Engineer: The target is an extracellular solute-binding protein from Perkinsus: MLVCPSIFHLARGRFGVMSQRSVGCCPAGTQVIYEVNVKCKDDETAKRFFGWLVNQGHVAEVMKNEGFSSAEVLMDAEDPLKLVARYVVDSMDDLEAYSSGPGVVLKKAGIEKFGDSFTATRRVLRSAHTVFK

The starting antibody Fv, numbered sequentially along each chain, is: VH: EVQLVESGGGLVQPGGSLKLSCAASGFTFSDYSMNWVRQAPGKGLEWVARIVVVLGVIDTYYADSVKDRFTISRDDSKNTAYLQMNNLKTEDTAVYYCARNLNAGAGSTNYWGQGTLVTVSS VL: QTVVTQEPSLTVSPGGTVTLTCGSSTGAVTENNQLNWVQQKPGQAPRGLIGSTNIRYSGTPARFSGSLLGGKAALTLSGVQPEDEAEYYCLLKPKSTRVFGGGTKLTVL

Analyst: All structures and binding effects here are computed predictions, so experiments might show something different.

Engineer: VH Val57, in CDR-H2, rests against target Met92. If we change Val57 to Glu, do we lose affinity?

Analyst: No, predicted affinity is about the same. Glu57 still touches Met92 and adds a salt bridge to target Arg126. The new charge pair may only repay the cost of drawing both groups out of water. The replacement is not carried forward.

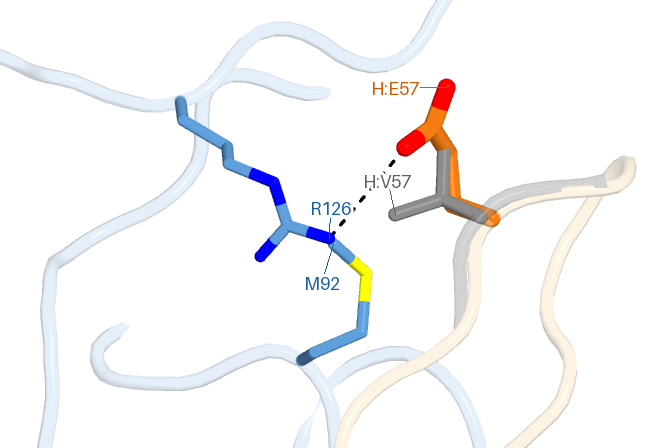
VH Val57 to Glu beside target Met92 and Arg126, with the old side chain gray, the new one orange and target residues blue. These views use one predicted model apiece and draw its polar contacts as dashes; the discussion ignores those that don't recur across predictions.

Engineer: In CDR-L3, VL Lys93 touches target Asp93 and forms a salt bridge with target Asp94, while VL Ser96 hydrogen-bonds to target Ser91. Does combining Lys93 to Glu with Ser96 to Arg weaken or strengthen binding?

Analyst: It greatly weakens predicted binding, and the new contacts cannot be placed reliably. Glutamate probably faces repulsion from the two target aspartates, although the bulky arginine could also contribute.

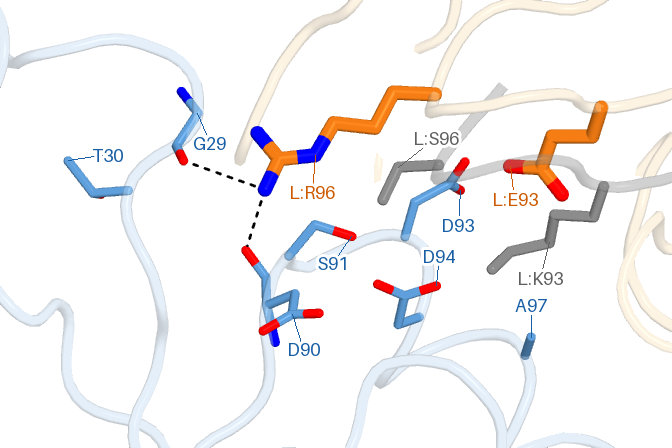
VL Lys93 to Glu and Ser96 to Arg, with target residues including Ser91, Asp93 and Asp94.

Engineer: VH Ser33, in CDR-H1, hydrogen-bonds to Glu96 on a target helix. Is the Ser33 to Asp variant worse at binding than the best design so far?

Analyst: Yes, it is predicted to be far worse. Its bound arrangement is uncertain, but the likely trouble is that a small hydrogen-bond donor gives way to a negative charge next to another negative charge.

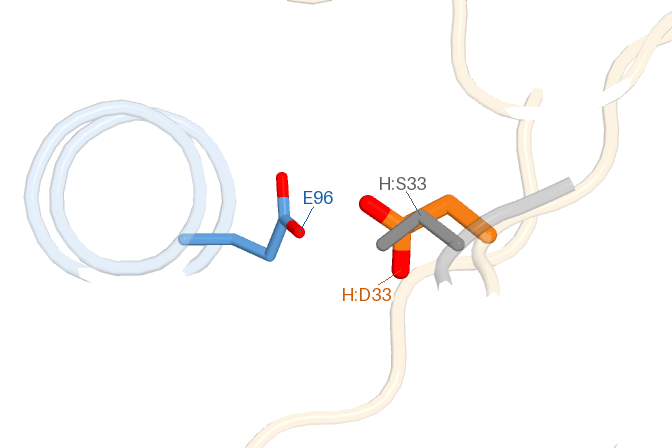
VH Ser33 to Asp beside target Glu96.

Engineer: VH Asn103, in CDR-H3, hydrogen-bonds to target Glu96 and Ser100 and touches Ala97. VL Ser96 has its bond to target Ser91. True or false: VH Asn103 to Trp with VL Ser96 to Phe would cost some binding.

Analyst: True, binding is lost in the prediction, with no dependable picture of the new interface. Both replacements put large aromatic groups where small polar ones made hydrogen bonds. Crowding or lost bonds could explain it, but neither site can be singled out.

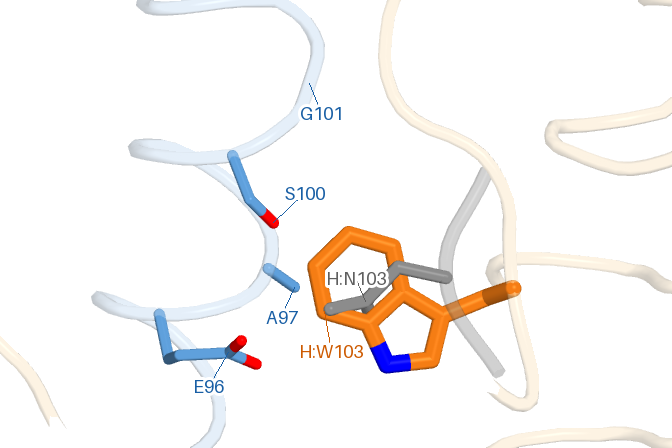
VH Asn103 to Trp with target Glu96, Ala97, Ser100 and Gly101.

Engineer: Back to VH Ser33 and its hydrogen bond to target Glu96. Is it correct to say that the Ser33 to His variant outperforms the best design so far?

Analyst: Incorrect; it is predicted to underperform, and its contacts are unresolved. Histidine brings no negative charge, so repulsion cannot explain both results at this position. The site seems to prefer a small hydroxyl group.

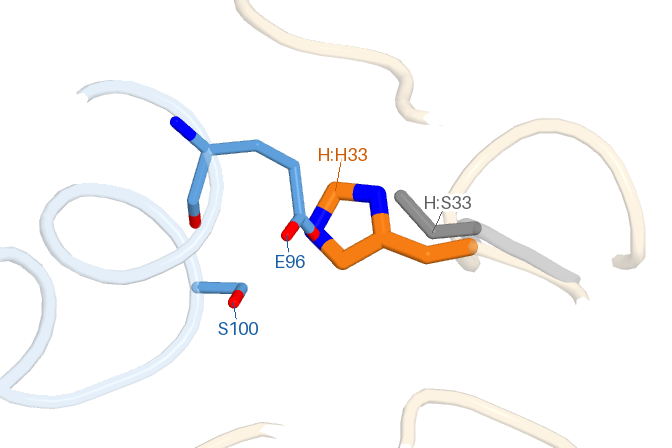
VH Ser33 to His, laid onto the earlier design's pose, with target Glu96 and Ser100.

Engineer: VH Val52, in CDR-H2, nestles against target Met92, Asp93 and Glu96. If we change Val52 to Lys, do we lose affinity?

Analyst: Yes, predicted affinity falls sharply. Lysine might seem suited to two acidic neighbours, but this spot may need compact nonpolar packing and lack room for a long charged chain. With no trustworthy pose, that remains an inference.

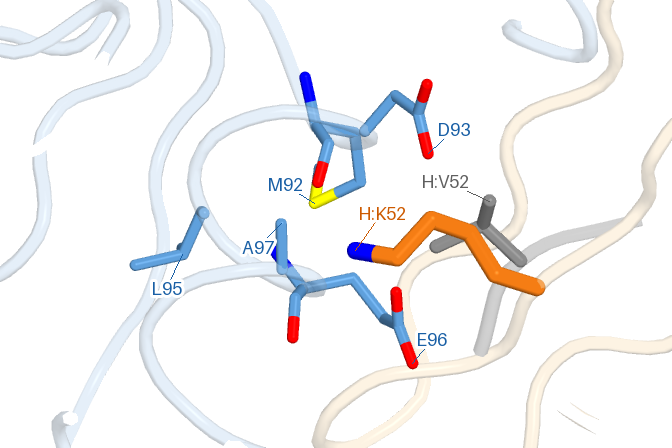
VH Val52 to Lys, laid onto the earlier design's pose, with target residues including Met92, Asp93 and Glu96.

Engineer: In CDR-H3, VH Asn101 only grazes target Glu96, while VH Asn103 bonds to target Glu96 and Ser100. Does Asn101 to Tyr together with Asn103 to Ile weaken or strengthen binding?

Analyst: It weakens modelled binding and leaves the geometry unclear. An isoleucine side chain cannot make asparagine's hydrogen bonds. Both variants that remove Asn103 fare worse, which suggests those bonds matter, though each carries a second replacement.

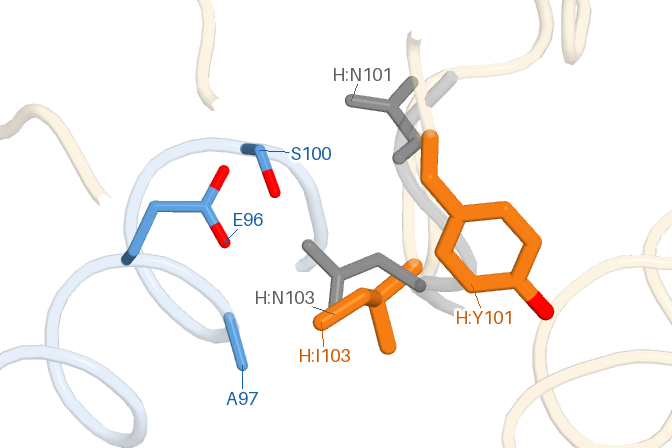
VH Asn101 to Tyr and Asn103 to Ile with target Glu96, Ala97 and Ser100.

Engineer: VH Leu55, in CDR-H2, lies along the target strand at Arg122, Arg123 and Val124, and VH Val52 meets target Met92, Asp93 and Glu96. Is the variant with Val52 to Ile and Leu55 to Asp worse than the best design so far?

Analyst: Yes, its computed binding is worse, and neither side chain can be positioned with confidence. Aspartate may give up more in packing than it gains from nearby arginines, or isoleucine may crowd the helix. The starting design still leads.

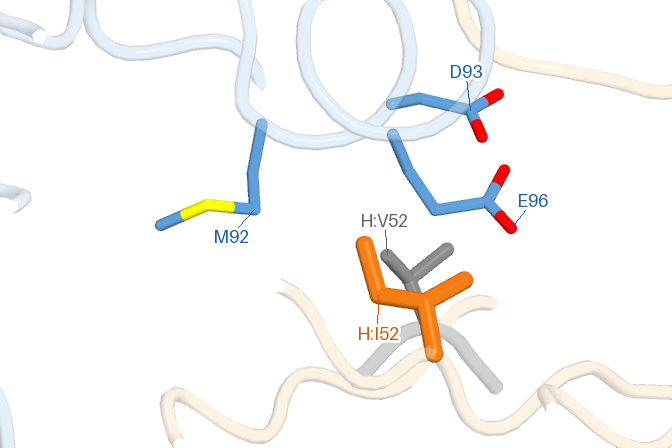
VH Val52 to Ile with target Met92, Asp93 and Glu96.

Engineer: VH Gly105, in CDR-H3, just brushes target Gly101. True or false: Gly105 to Tyr would cost the binder some of its binding.

Analyst: False; it gains predicted binding. Tyr105 reaches target Val104, the pose shifts, and VH framework residue Tyr61 picks up a contact with target Ala28. The ring probably helps by covering a nonpolar surface that glycine could not reach. This becomes the best design so far.

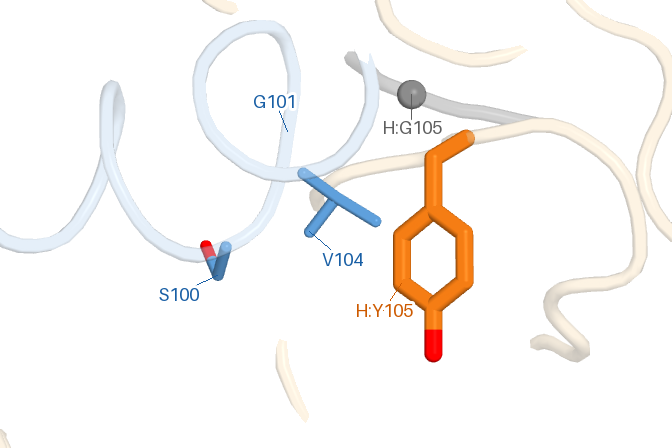
VH Gly105 to Tyr with target Ser100, Gly101 and Val104.

Engineer: In that design, VH Ile58 of CDR-H2 has only marginal contact with target Arg126. Is it correct to say that Ile58 to Met improves on it?

Analyst: Incorrect; predicted performance is on par. Met58 hydrogen-bonds to Arg126 through its backbone, which needs no particular side chain. VL Asn32 gains a bond to the backbone of target Lys64, while VH Tyr61 leaves target Ala28. These small changes may cancel, and Ile58 stays.

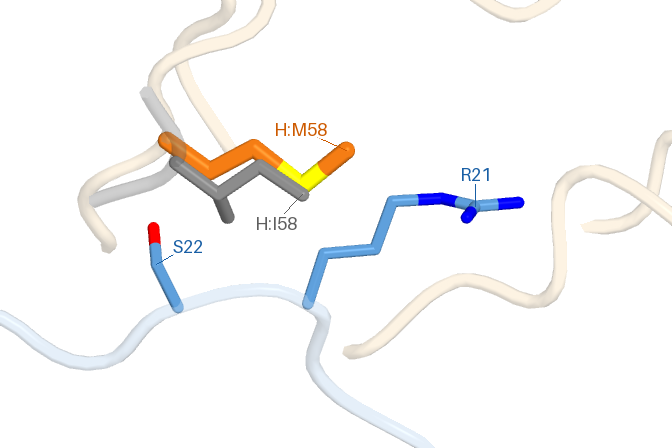
VH Ile58 to Met, with the old binder laid onto the new pose, near target Arg21 and Ser22.

Engineer: VL Lys93 now touches target Asp93 and Ala97 and pairs with target Asp94. Its neighbour VL Pro94 has no consistent target contact. If we change Lys93 to Arg and Pro94 to Ile, do we lose affinity?

Analyst: No, we gain a great deal of predicted affinity. Arg93 forms salt bridges with both aspartates and still touches Ala97, while Ile94 makes no stable contact. VH Val57 now meets target Val124, and VL Asn32 touches target Glu66 and bonds to its backbone, though VH Tyr61 loses target Ala28.

Arginine's broad charged group plausibly suits this acidic patch, and removing proline may let the loop settle differently. Their contributions cannot be separated, and both are carried forward with VH Tyr105.

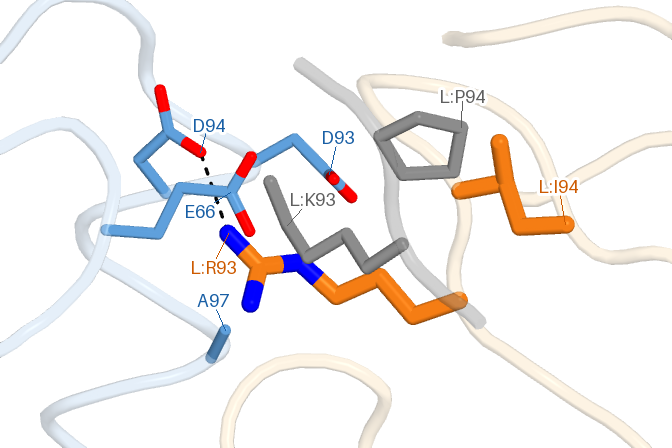
VL Lys93 to Arg and Pro94 to Ile with target Glu66, Asp93, Asp94 and Ala97.

Engineer: VL Leu35, in CDR-L1, makes no lasting contact with the target. Does Leu35 to Ala weaken or strengthen binding?

Analyst: It strengthens predicted binding, so Ala35 is kept. Alanine has no regular target contact either, so the contacts do not explain the gain. An indirect effect on how the loops sit is possible.

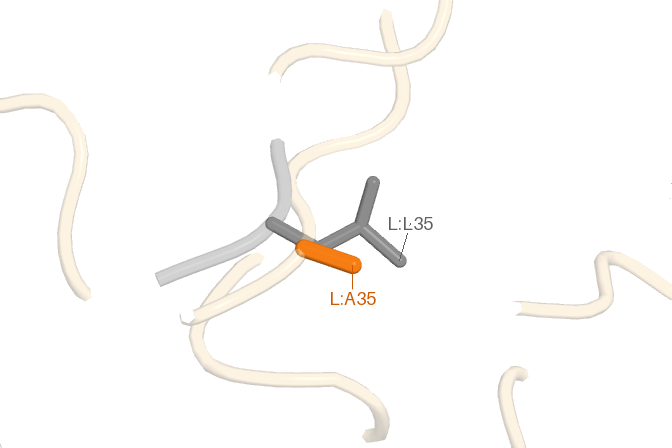
VL Leu35 to Ala, with no target residue close enough to be drawn.

Engineer: VH Ser33 still bonds to target Glu96, and VH Val52 sits against target Met92 and Glu96. Is the variant with Ser33 to His and Val52 to His worse than the best design so far?

Analyst: Yes, far worse by prediction, with no well-defined bound structure. Two rings probably crowd the space around Glu96. His33 was already unfavourable alone, but in an earlier design, so the share due to His52 is uncertain.

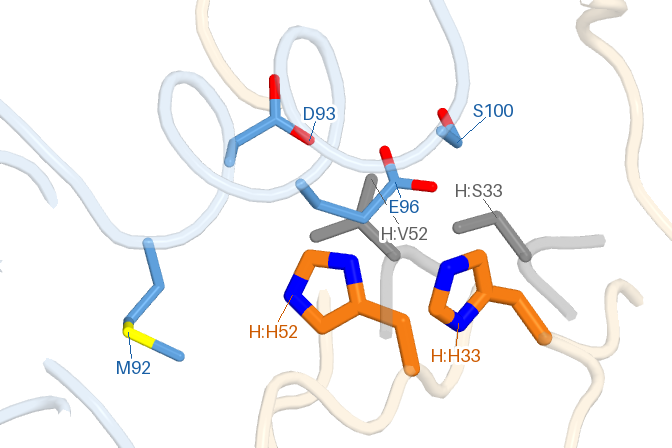
VH Ser33 to His and Val52 to His with target Met92, Asp93, Glu96 and Ser100.

Engineer: VH Leu55 covers target Arg122, Arg123 and Val124, and VL Arg98, in CDR-L3, forms a salt bridge with target Asp93. True or false: Leu55 to Ile with Arg98 to Thr would cost some binding.

Analyst: True, modelled binding drops. Ile55 retains only Arg122, and Thr98 loses the salt bridge. VL Arg93 gains a salt bridge and a backbone contact at target Asp93 but gives up a hydrogen bond to the backbone of target Glu66. VH Arg50 also loses its salt bridge to target Glu96. Reduced strand packing and a disturbed charge network may both contribute, and neither replacement is kept.

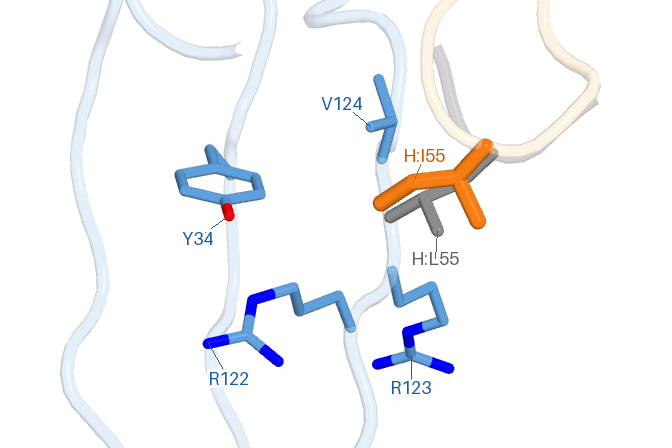
VH Leu55 to Ile with target Tyr34, Arg122, Arg123 and Val124.

Engineer: Which design is best overall?

Analyst: The one carrying VH Gly105 to Tyr, plus VL Leu35 to Ala, Lys93 to Arg and Pro94 to Ile. It is predicted to bind far better than the start, with a confidently modelled interface. Its sequence is: VH: EVQLVESGGGLVQPGGSLKLSCAASGFTFSDYSMNWVRQAPGKGLEWVARIVVVLGVIDTYYADSVKDRFTISRDDSKNTAYLQMNNLKTEDTAVYYCARNLNAYAGSTNYWGQGTLVTVSS VL: QTVVTQEPSLTVSPGGTVTLTCGSSTGAVTENNQANWVQQKPGQAPRGLIGSTNIRYSGTPARFSGSLLGGKAALTLSGVQPEDEAEYYCLLRIKSTRVFGGGTKLTVL

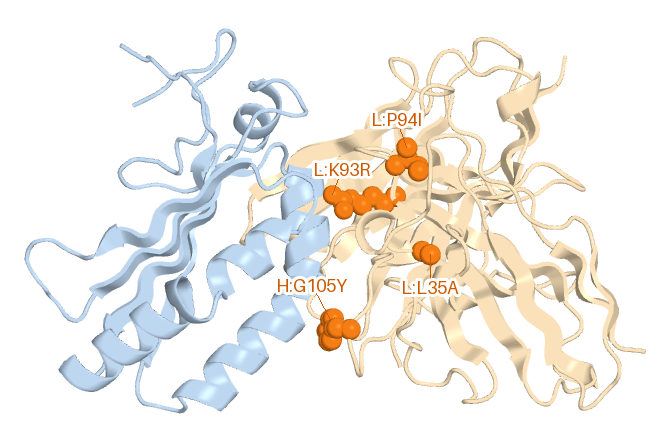
The whole final complex, with the target pale blue, the binder pale orange and side chains that differ from the start as orange spheres.

Engineer: What does this target want from a binder?

Analyst: The predictions favor positive charges and small hydrogen-bond donors facing its acidic helix. VH Arg50 pairs with target Asp93 and Glu96, VL Arg98 with target Asp93, and VL Arg93 with target Asp94. VH Ser33 bonds to target Glu96, and VH Asn103 to target Ser100 and the backbone of Ala97.

Around that core, they favor closely fitted nonpolar groups: compact VH Val52 against target Met92, VH Leu55 along the target strand, and aromatic VH Tyr105 on target Val104. Positions without steady contacts deserve attention too, since VL Ala35 helps and VL Ile94 is part of a strongly favored pair.

They argue against acid or bulk at VH position 33 and lysine at VH position 52. Less firmly, because the replacements come in pairs, they disfavor acid at VL position 93 or VH position 55, hydrophobic groups at VH position 103, large residues at VL position 96, and removing VL Arg98. An extra salt bridge alone, as with VH Glu57, need not improve predicted binding.